# Designing a minibinder for an HTH hxlR-type protein

The target is an HTH hxlR-type domain-containing protein from Pseudomonadota, and the sequence shown may be one domain of it. Its binding site combines helical surface with neighbouring loops.

Target sequence: MTQPQTKYRSRCSIARTLDVLGDKWTLLVVRDLMWHGKHTFQELQASEEHIAANLLSERLKRLMALGLVAREAYQDRPVRYRYALTEEGRSLEALLLQIMGWGHAHLGGGLYDPQTGRTVAEAD

Starting 73-residue binder: SELRNAVRQLRTALRMFDNAGEEPLTPAEVDFLKMLIADVRRAQRRSPATRAEQREADDLIRYVERLIRKAEQ

A model of the two together, with the target as the first chain:
Amino acid sequence: MTQPQTKYRSRCSIARTLDVLGDKWTLLVVRDLMWHGKHTFQELQASEEHIAANLLSERLKRLMALGLVAREAYQDRPVRYRYALTEEGRSLEALLLQIMGWGHAHLGGGLYDPQTGRTVAEAD
Amino acid sequence: SELRNAVRQLRTALRMFDNAGEEPLTPAEVDFLKMLIADVRRAQRRSPATRAEQREADDLIRYVERLIRKAEQ
Repeated sequence: MTQPQTKYRSRCSIARTLDVLGDKWTLLVVRDLMWHGKHTFQELQASEEHIAANLLSERLKRLMALGLVAREAYQDRPVRYRYALTEEGRSLEALLLQIMGWGHAHLGGGLYDPQTGRTVAEAD
Repeated sequence: SELRNAVRQLRTALRMFDNAGEEPLTPAEVDFLKMLIADVRRAQRRSPATRAEQREADDLIRYVERLIRKAEQ
């Protein structure tokens, strides 16, 4: 049983959010679970950003300890797991949409299309 | 063109938010779709586009606005 992190750098809510989510990978894992139709470790590892297996494993463990992700067995022989956002994890959608909106408006890029498995690009 | 890209982004957002078409849009999804609709309308004003492209954009916007109205009821 893993307890949530209980020590933060400050009382600032932005700073506390960054202490939990503020690395290059955590919000991308949440994105993949929320919108990209990815639920197995292999699917999550196949992201366009190419997260290393040890980092993905660590991020999933941390997200589960925080109550934002849960896993369940979907196969018994051998045991295979799928990962999903909890209700609390799904509450991150509004944050991700604000990040995506700002990024889209100021940094370019596009949205991921789950049917093609690729980000929509203008240059096609 | 700017209009084709904006239309593609709006269609893609609908696919991202579609959980088999059974769940209503959340308020955050509604706000994001409204932003993308504004992008399409801006591109309609700024980009040379055929009548067919303009009609496609208008039809898509009307469809998305219908979904938004259902979610806000």

The site includes target Trp35, a helical stretch from Arg90 to His104, and loop residues from Gly110 to Ala123. All structures and binding effects here come from computation, not experiment. Each round mutates the best design so far, called the reference, and is compared with it.

## Round 1

What does Met16→Phe do in the binder's first helix?

Result: The mutation is predicted to be damaging. Met16 rests against target Trp35 and Met100, whereas the variant has no reliable pose. A rigid ring may fit this nonpolar patch less well than flexible methionine. The starting design remains the reference.

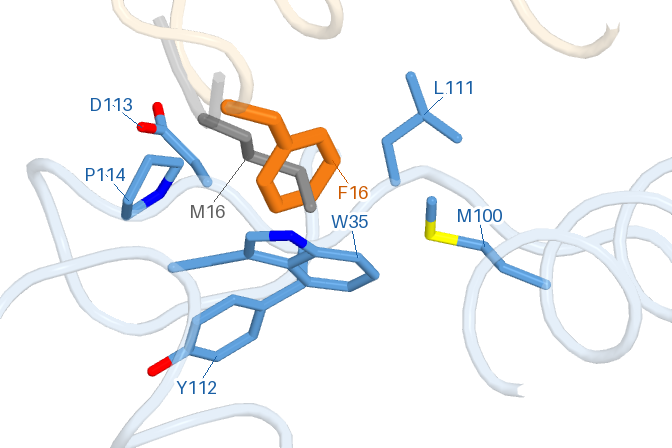
Met16→Phe near target Trp35 and Met100, with the old side chain gray, the new one orange and target residues blue. Here and below, any dashes link polar atoms that lie close in one sampled model; a bond that most other predictions lack is treated as absent in the text.

## Round 2

How does Glu22→His fare in the loop after that helix?

Result: It is predicted to be advantageous and joins the reference. Glu22 has no stable contact, but His22 hydrogen-bonds to target Glu93, while binder Thr26 stops doing so. Replacing an acid with a hydrogen-bond donor plausibly suits this acidic neighbour. Binder Gln9, Arg15 and Asn19 also gain contacts with target Val120, Gln115 and Trp35, respectively.

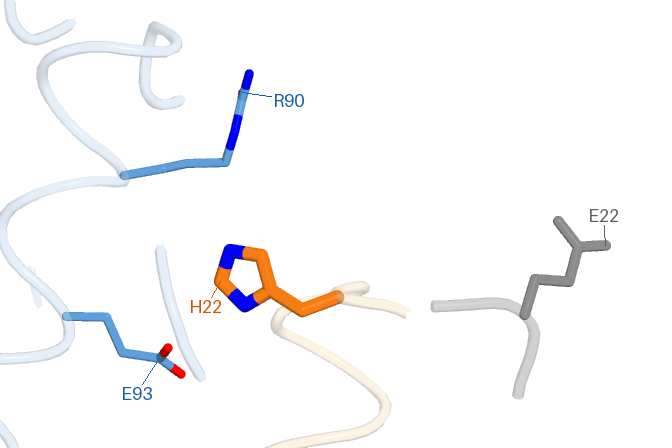
Glu22→His near target Arg90 and Glu93, with the old binder laid onto the new pose.

## Round 3

What follows from Asn5→Val, Arg15→Gln and Leu36→Glu, across the first two helices?

Result: The set is predicted to be severely damaging. In the reference, Asn5 touches target Glu122, Arg15 forms a salt bridge with target Asp113, and Leu36 lies against target His104. The variant cannot be placed confidently. Glutamine lacks the charge for that bridge, but any of the mutations could be responsible.

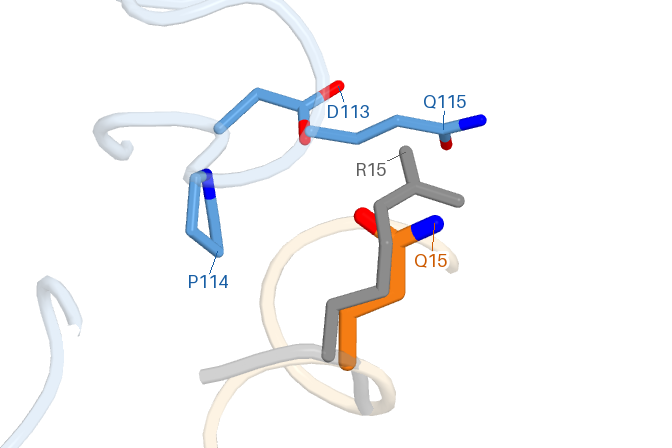
Arg15→Gln near target Asp113, Pro114 and Gln115, overlaid on the earlier pose.

## Round 4

What happens with Gln9→Ile in the first helix?

Result: Predictions mark it as highly damaging. Gln9 touches target His104 and Val120 and hydrogen-bonds to the backbone of target Leu111. Isoleucine's side chain cannot make that bond, which may explain why no dependable pose emerges.

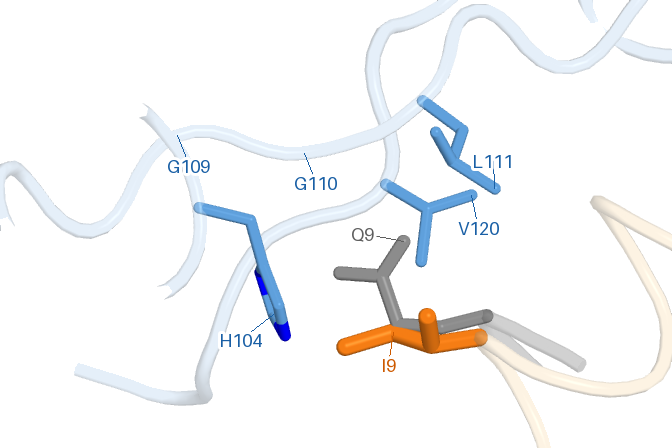
Gln9→Ile near target His104, Leu111 and Val120.

## Round 5

How do Ser1→Ala at the binder's tip and Ala13→Glu and Met16→Phe in its first helix fare?

Result: Together they are predicted to be very damaging. Ser1 and Ala13 only graze target Asp124 and Leu111, respectively, while Met16 nestles among target Trp35, Met100 and Leu111. No convincing pose remains. Phe16 is already unfavorable alone, and a charge beside this nonpolar patch may add to the cost.

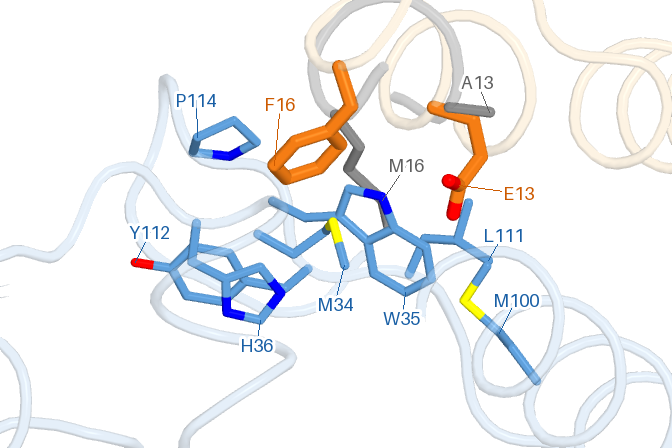
Met16→Phe and Ala13→Glu near target Trp35, Met100 and Leu111, overlaid on the earlier pose.

## Round 6

What does Thr12→Ala do in the first helix?

Result: This mutation is predicted to be advantageous and is carried forward. Thr12 touches target Leu111, Asp113 and Val120, while Ala12 keeps only Asp113. Binder Met16 now reaches target Pro114, although binder Met35 leaves target Gly101. Alanine is small and favors helices, so it may let the helix settle more comfortably against the target's loop.

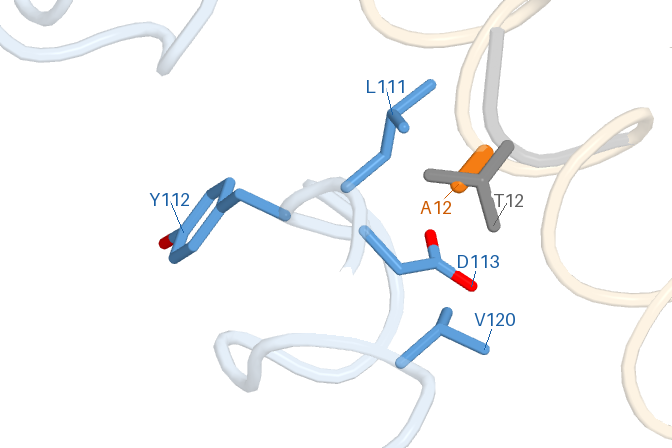
Thr12→Ala near target Leu111, Asp113 and Val120.

## Round 7

What comes of Gln9→Arg in the same helix?

Result: The change is predicted to be strongly damaging. Gln9 bonds to the backbone of target Leu111 and touches target Val120, but the variant's placement is uncertain. Arginine can donate hydrogen bonds too, so its length or charge may be the obstacle.

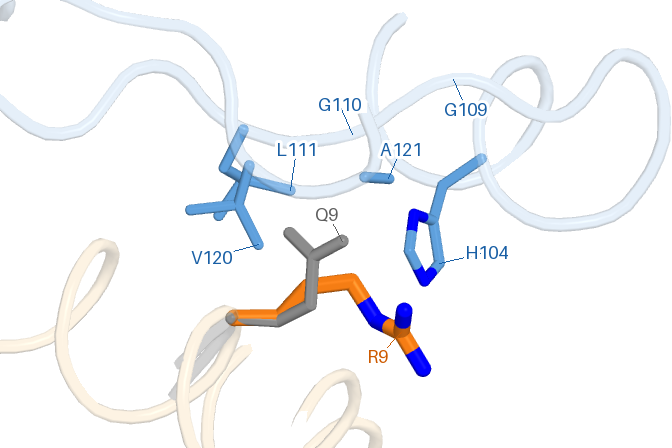
Gln9→Arg near target Leu111 and Val120, overlaid on the earlier pose.

## Round 8

How does Ala20→Leu fare at the end of the first helix?

Result: It is predicted to be severely damaging. Ala20 uses its backbone to hydrogen-bond with target Arg90 and the backbone of target Met34. Leu20 instead presses against target Met34, Trp35 and Glu93, and binder Phe17 and Asn19 lose their hold on target Trp35. The added bulk probably prevents a close approach.

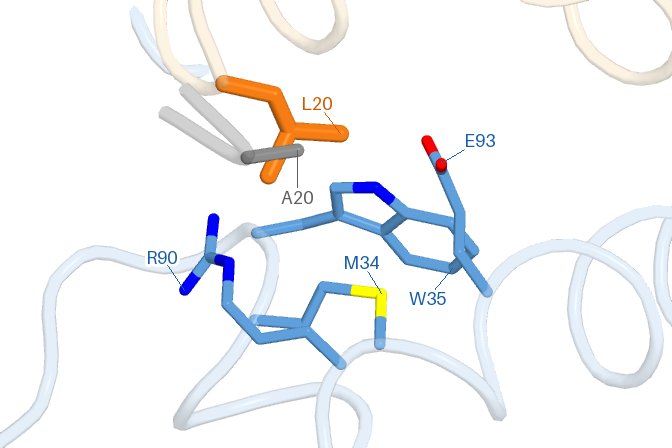
Ala20→Leu near target Met34, Trp35, Arg90 and Glu93.

## Round 9

What about Arg15→Tyr in the first helix with Ala28→Met and Glu29→Met in the second?

Result: The combination is predicted to be highly damaging. Tyr15 touches target Tyr112 and Pro114 but lacks arginine's bonds to target Asp113 and Gln115. Met28 extends alanine's contact with target Ala94 to Leu97 and Gln98. Met29 meets target Leu97 instead of facing a like charge at target Glu93. Binder Phe17 also loses target Trp35. The added nonpolar contact apparently fails to offset the losses, though no mutation is isolated.

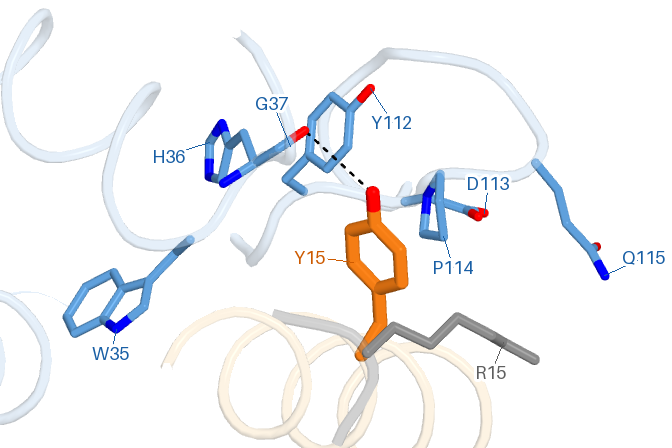
Arg15→Tyr near target Tyr112, Asp113, Pro114 and Gln115.

## Round 10

What follows from Glu2→Lys and Gln9→Asn in the first helix with Asp31→Glu in the second?

Result: The set is predicted to be advantageous, and all three enter the reference. Lys2 brushes target Ala123, where Glu2 has no lasting contact. Asn9 preserves the backbone bond to target Leu111 and the contact with target Val120, using a shorter amide. Neither residue at position 31 steadily engages the target. These contacts do not explain the gain or single out its source.

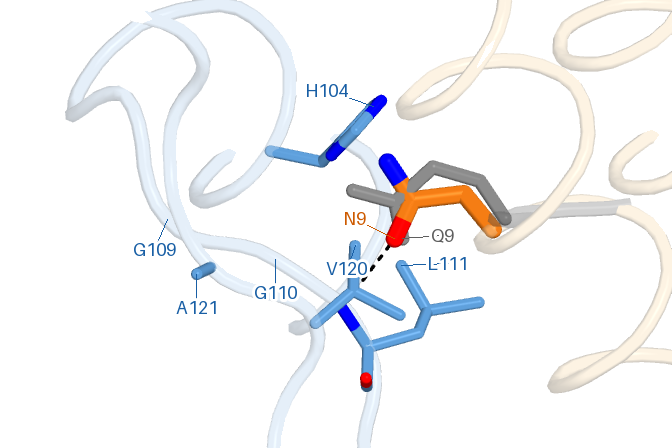
Gln9→Asn near target Leu111 and Val120.

## Round 11

What does Phe17→Tyr do in the first helix?

Result: Modelling finds it very damaging. Phe17 touches target Trp35 and Leu97, but Tyr17 retains only Leu97, and binder Asn5 loses target Ala123. The added hydroxyl may be hard to accommodate in these nonpolar surroundings.

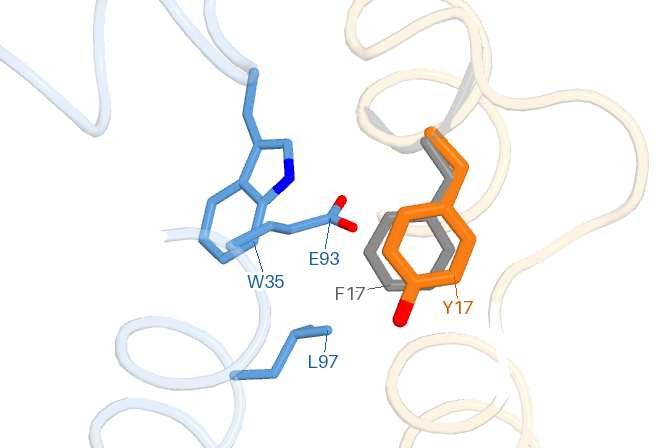
Phe17→Tyr near target Trp35 and Leu97.

## Round 12

How do Lys2→Ser, Ala13→Ile and Phe17→Met fare, all in the first helix?

Result: They are predicted to be strongly damaging as a group. Lys2 and Ala13 make only glancing contact with target Ala123 and Leu111, respectively, while Phe17 sits against target Trp35 and Leu97. The variant yields no trustworthy pose. Losing the ring or crowding position 13 could each contribute.

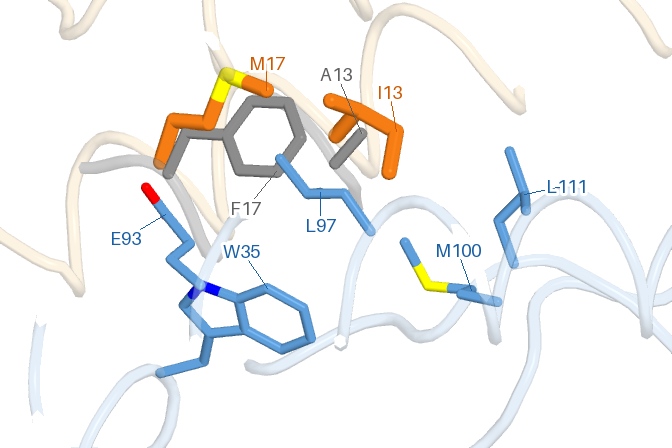
Phe17→Met and Ala13→Ile near target Trp35, Leu97 and Leu111.

## Round 13

What happens with Phe32→Tyr in the second helix?

Result: The mutation is predicted to be severely damaging. Tyr32 keeps phenylalanine's contacts with target Leu97, Met100, Gly101 and Leu111, and adds a hydrogen bond to target His104. However, binder Asp39 loses its own bond to that histidine, and binder Asn5 leaves target Ala123. The hydroxyl may merely displace an existing partner while adding the cost of burying a polar group.

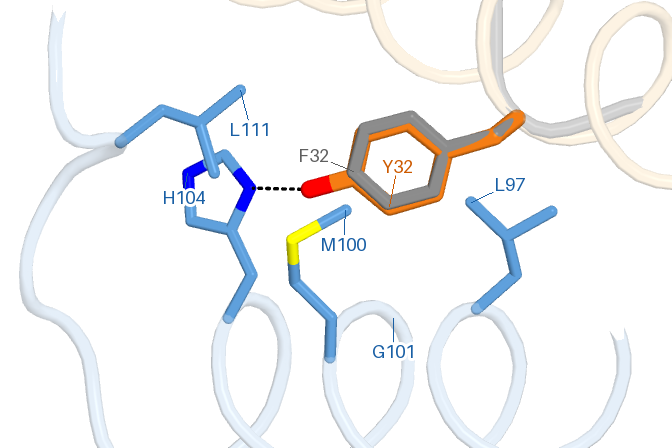
Phe32→Tyr near target Leu97, Met100, Gly101, His104 and Leu111.

## Round 14

What comes of Ala12→Pro and Ala20→Gln in the first helix with Leu36→His in the second?

Result: This trio is predicted to be highly damaging. In the reference, Ala12 touches target Leu111 and Asp113, Ala20 bonds to target Met34 and Arg90, and Leu36 meets target His104. The variant has no credible placement. Proline may distort the helix and glutamine may crowd its end, but their effects cannot be separated from histidine's.

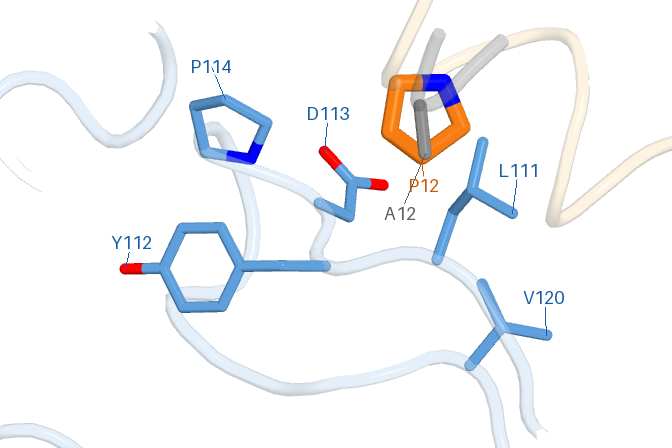
Ala12→Pro near target Leu111 and Asp113, overlaid on the earlier pose.

## Round 15

How does Asn19→Val fare late in the first helix?

Result: It is predicted to be tolerated, with no clear gain, so the reference keeps Asn19. Valine still touches target Trp35 and adds target Pro114, but gives up asparagine's bond to the Trp35 backbone. Binder Ala20 also loses its bond to target Met34. Nonpolar contact may roughly balance the lost hydrogen bonding.

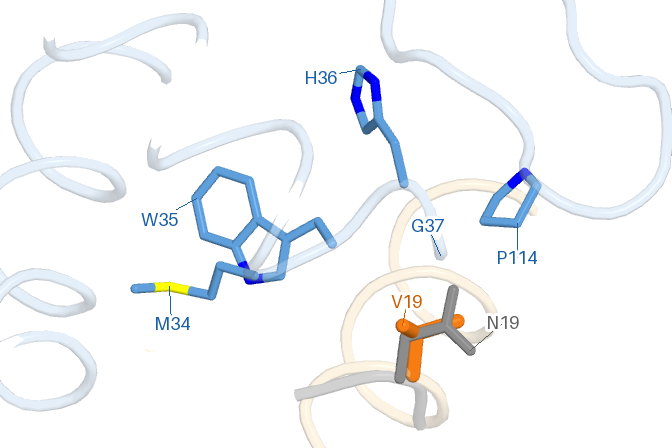
Asn19→Val near target Met34, Trp35 and Pro114.

## Round 16

What does Arg15→Glu do in the first helix?

Result: Predictions show it to be very damaging. Glu15 still touches target Pro114 and bonds to target Gln115, but the salt bridge with target Asp113 disappears. Binder His22 also loses a hydrogen bond to target Arg90. Replacing attraction to Asp113 with repulsion is a likely cause.

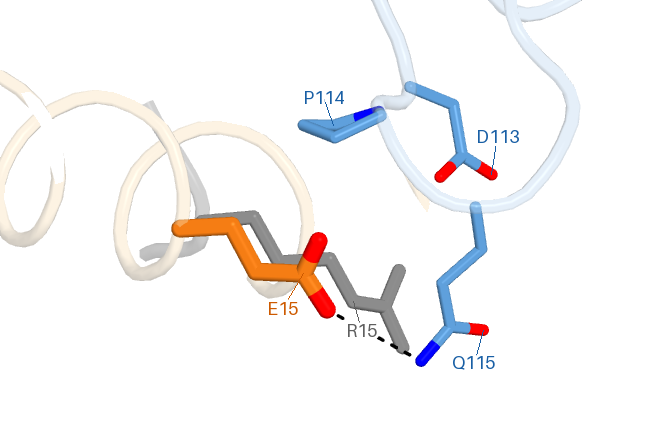
Arg15→Glu near target Asp113, Pro114 and Gln115.

## Round 17

What about Ala12→Asn and Met16→Val in the first helix with Ala28→Tyr in the second?

Result: Jointly they are predicted to be severely damaging. Ala12 lies against target Leu111 and Asp113, Met16 spans target Trp35, Met100, Leu111 and Pro114, and Ala28 touches target Ala94. No reliable pose survives. Valine may be too short to replace methionine, though either enlarged alanine position could also interfere.

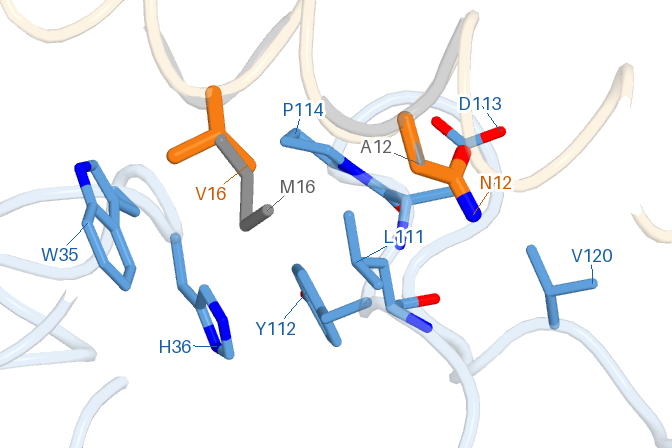
Met16→Val and Ala12→Asn near target Trp35, Leu111, Asp113 and Pro114, overlaid on the earlier pose.

## Round 18

What happens with Ala28→Gln in the second helix?

Result: The change is predicted to be tolerated, leaving the design about level, and is not retained. Both residues touch target Ala94, although binder Asn5 loses target Ala123. This position seems to have room for a longer polar side chain without profiting from it.

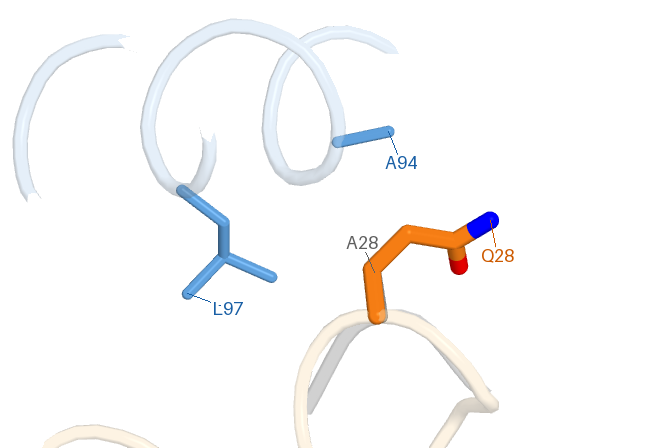
Ala28→Gln near target Ala94 and Leu97.

## Round 19

How do Ala12→Leu and Arg15→Lys in the first helix fare with Leu36→Asp in the second?

Result: The set is predicted to be strongly damaging. The reference's contacts from Ala12 to target Leu111, Arg15 to target Asp113, and Leu36 to target His104 give way to an uncertain pose. Lysine preserves the positive charge, but its different geometry, bulk at position 12 or an acid at position 36 could each matter.

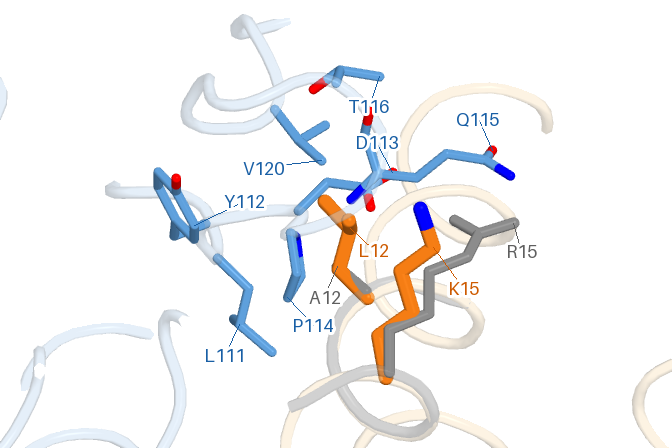
Ala12→Leu and Arg15→Lys near target Leu111, Asp113 and Gln115, overlaid on the earlier pose.

## What this target wants

The best design comes from round 10 and carries Glu2→Lys, Gln9→Asn, Thr12→Ala, Glu22→His and Asp31→Glu. It is predicted to be far better than the start, with a confidently modelled interface.

Final binder: SKLRNAVRNLRAALRMFDNAGHEPLTPAEVEFLKMLIADVRRAQRRSPATRAEQREADDLIRYVERLIRKAEQ

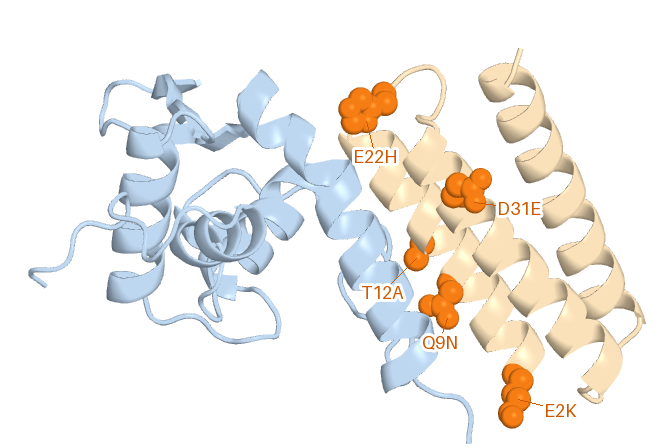
The final complex, with the target pale blue, the binder pale orange and side chains that differ from the start as orange spheres.

The predictions favor a nonpolar centre, with binder Met16, Phe17 and Phe32 covering target Trp35, Leu97, Met100 and Leu111. Around it, they favor an amide at binder position 9 for the backbone of target Leu111, Arg15 for target Asp113, and His22 for target Arg90 and Glu93. Small alanines suit binder positions 12 and 20, while positions 19 and 28 allow some variation. Binder Leu36 and Asp39 meet target His104, but neither is tested alone.

The predictions disfavor tyrosine at binder positions 17 and 32, phenylalanine at 16, isoleucine or arginine at 9, a negative charge at 15, and extra bulk at 20.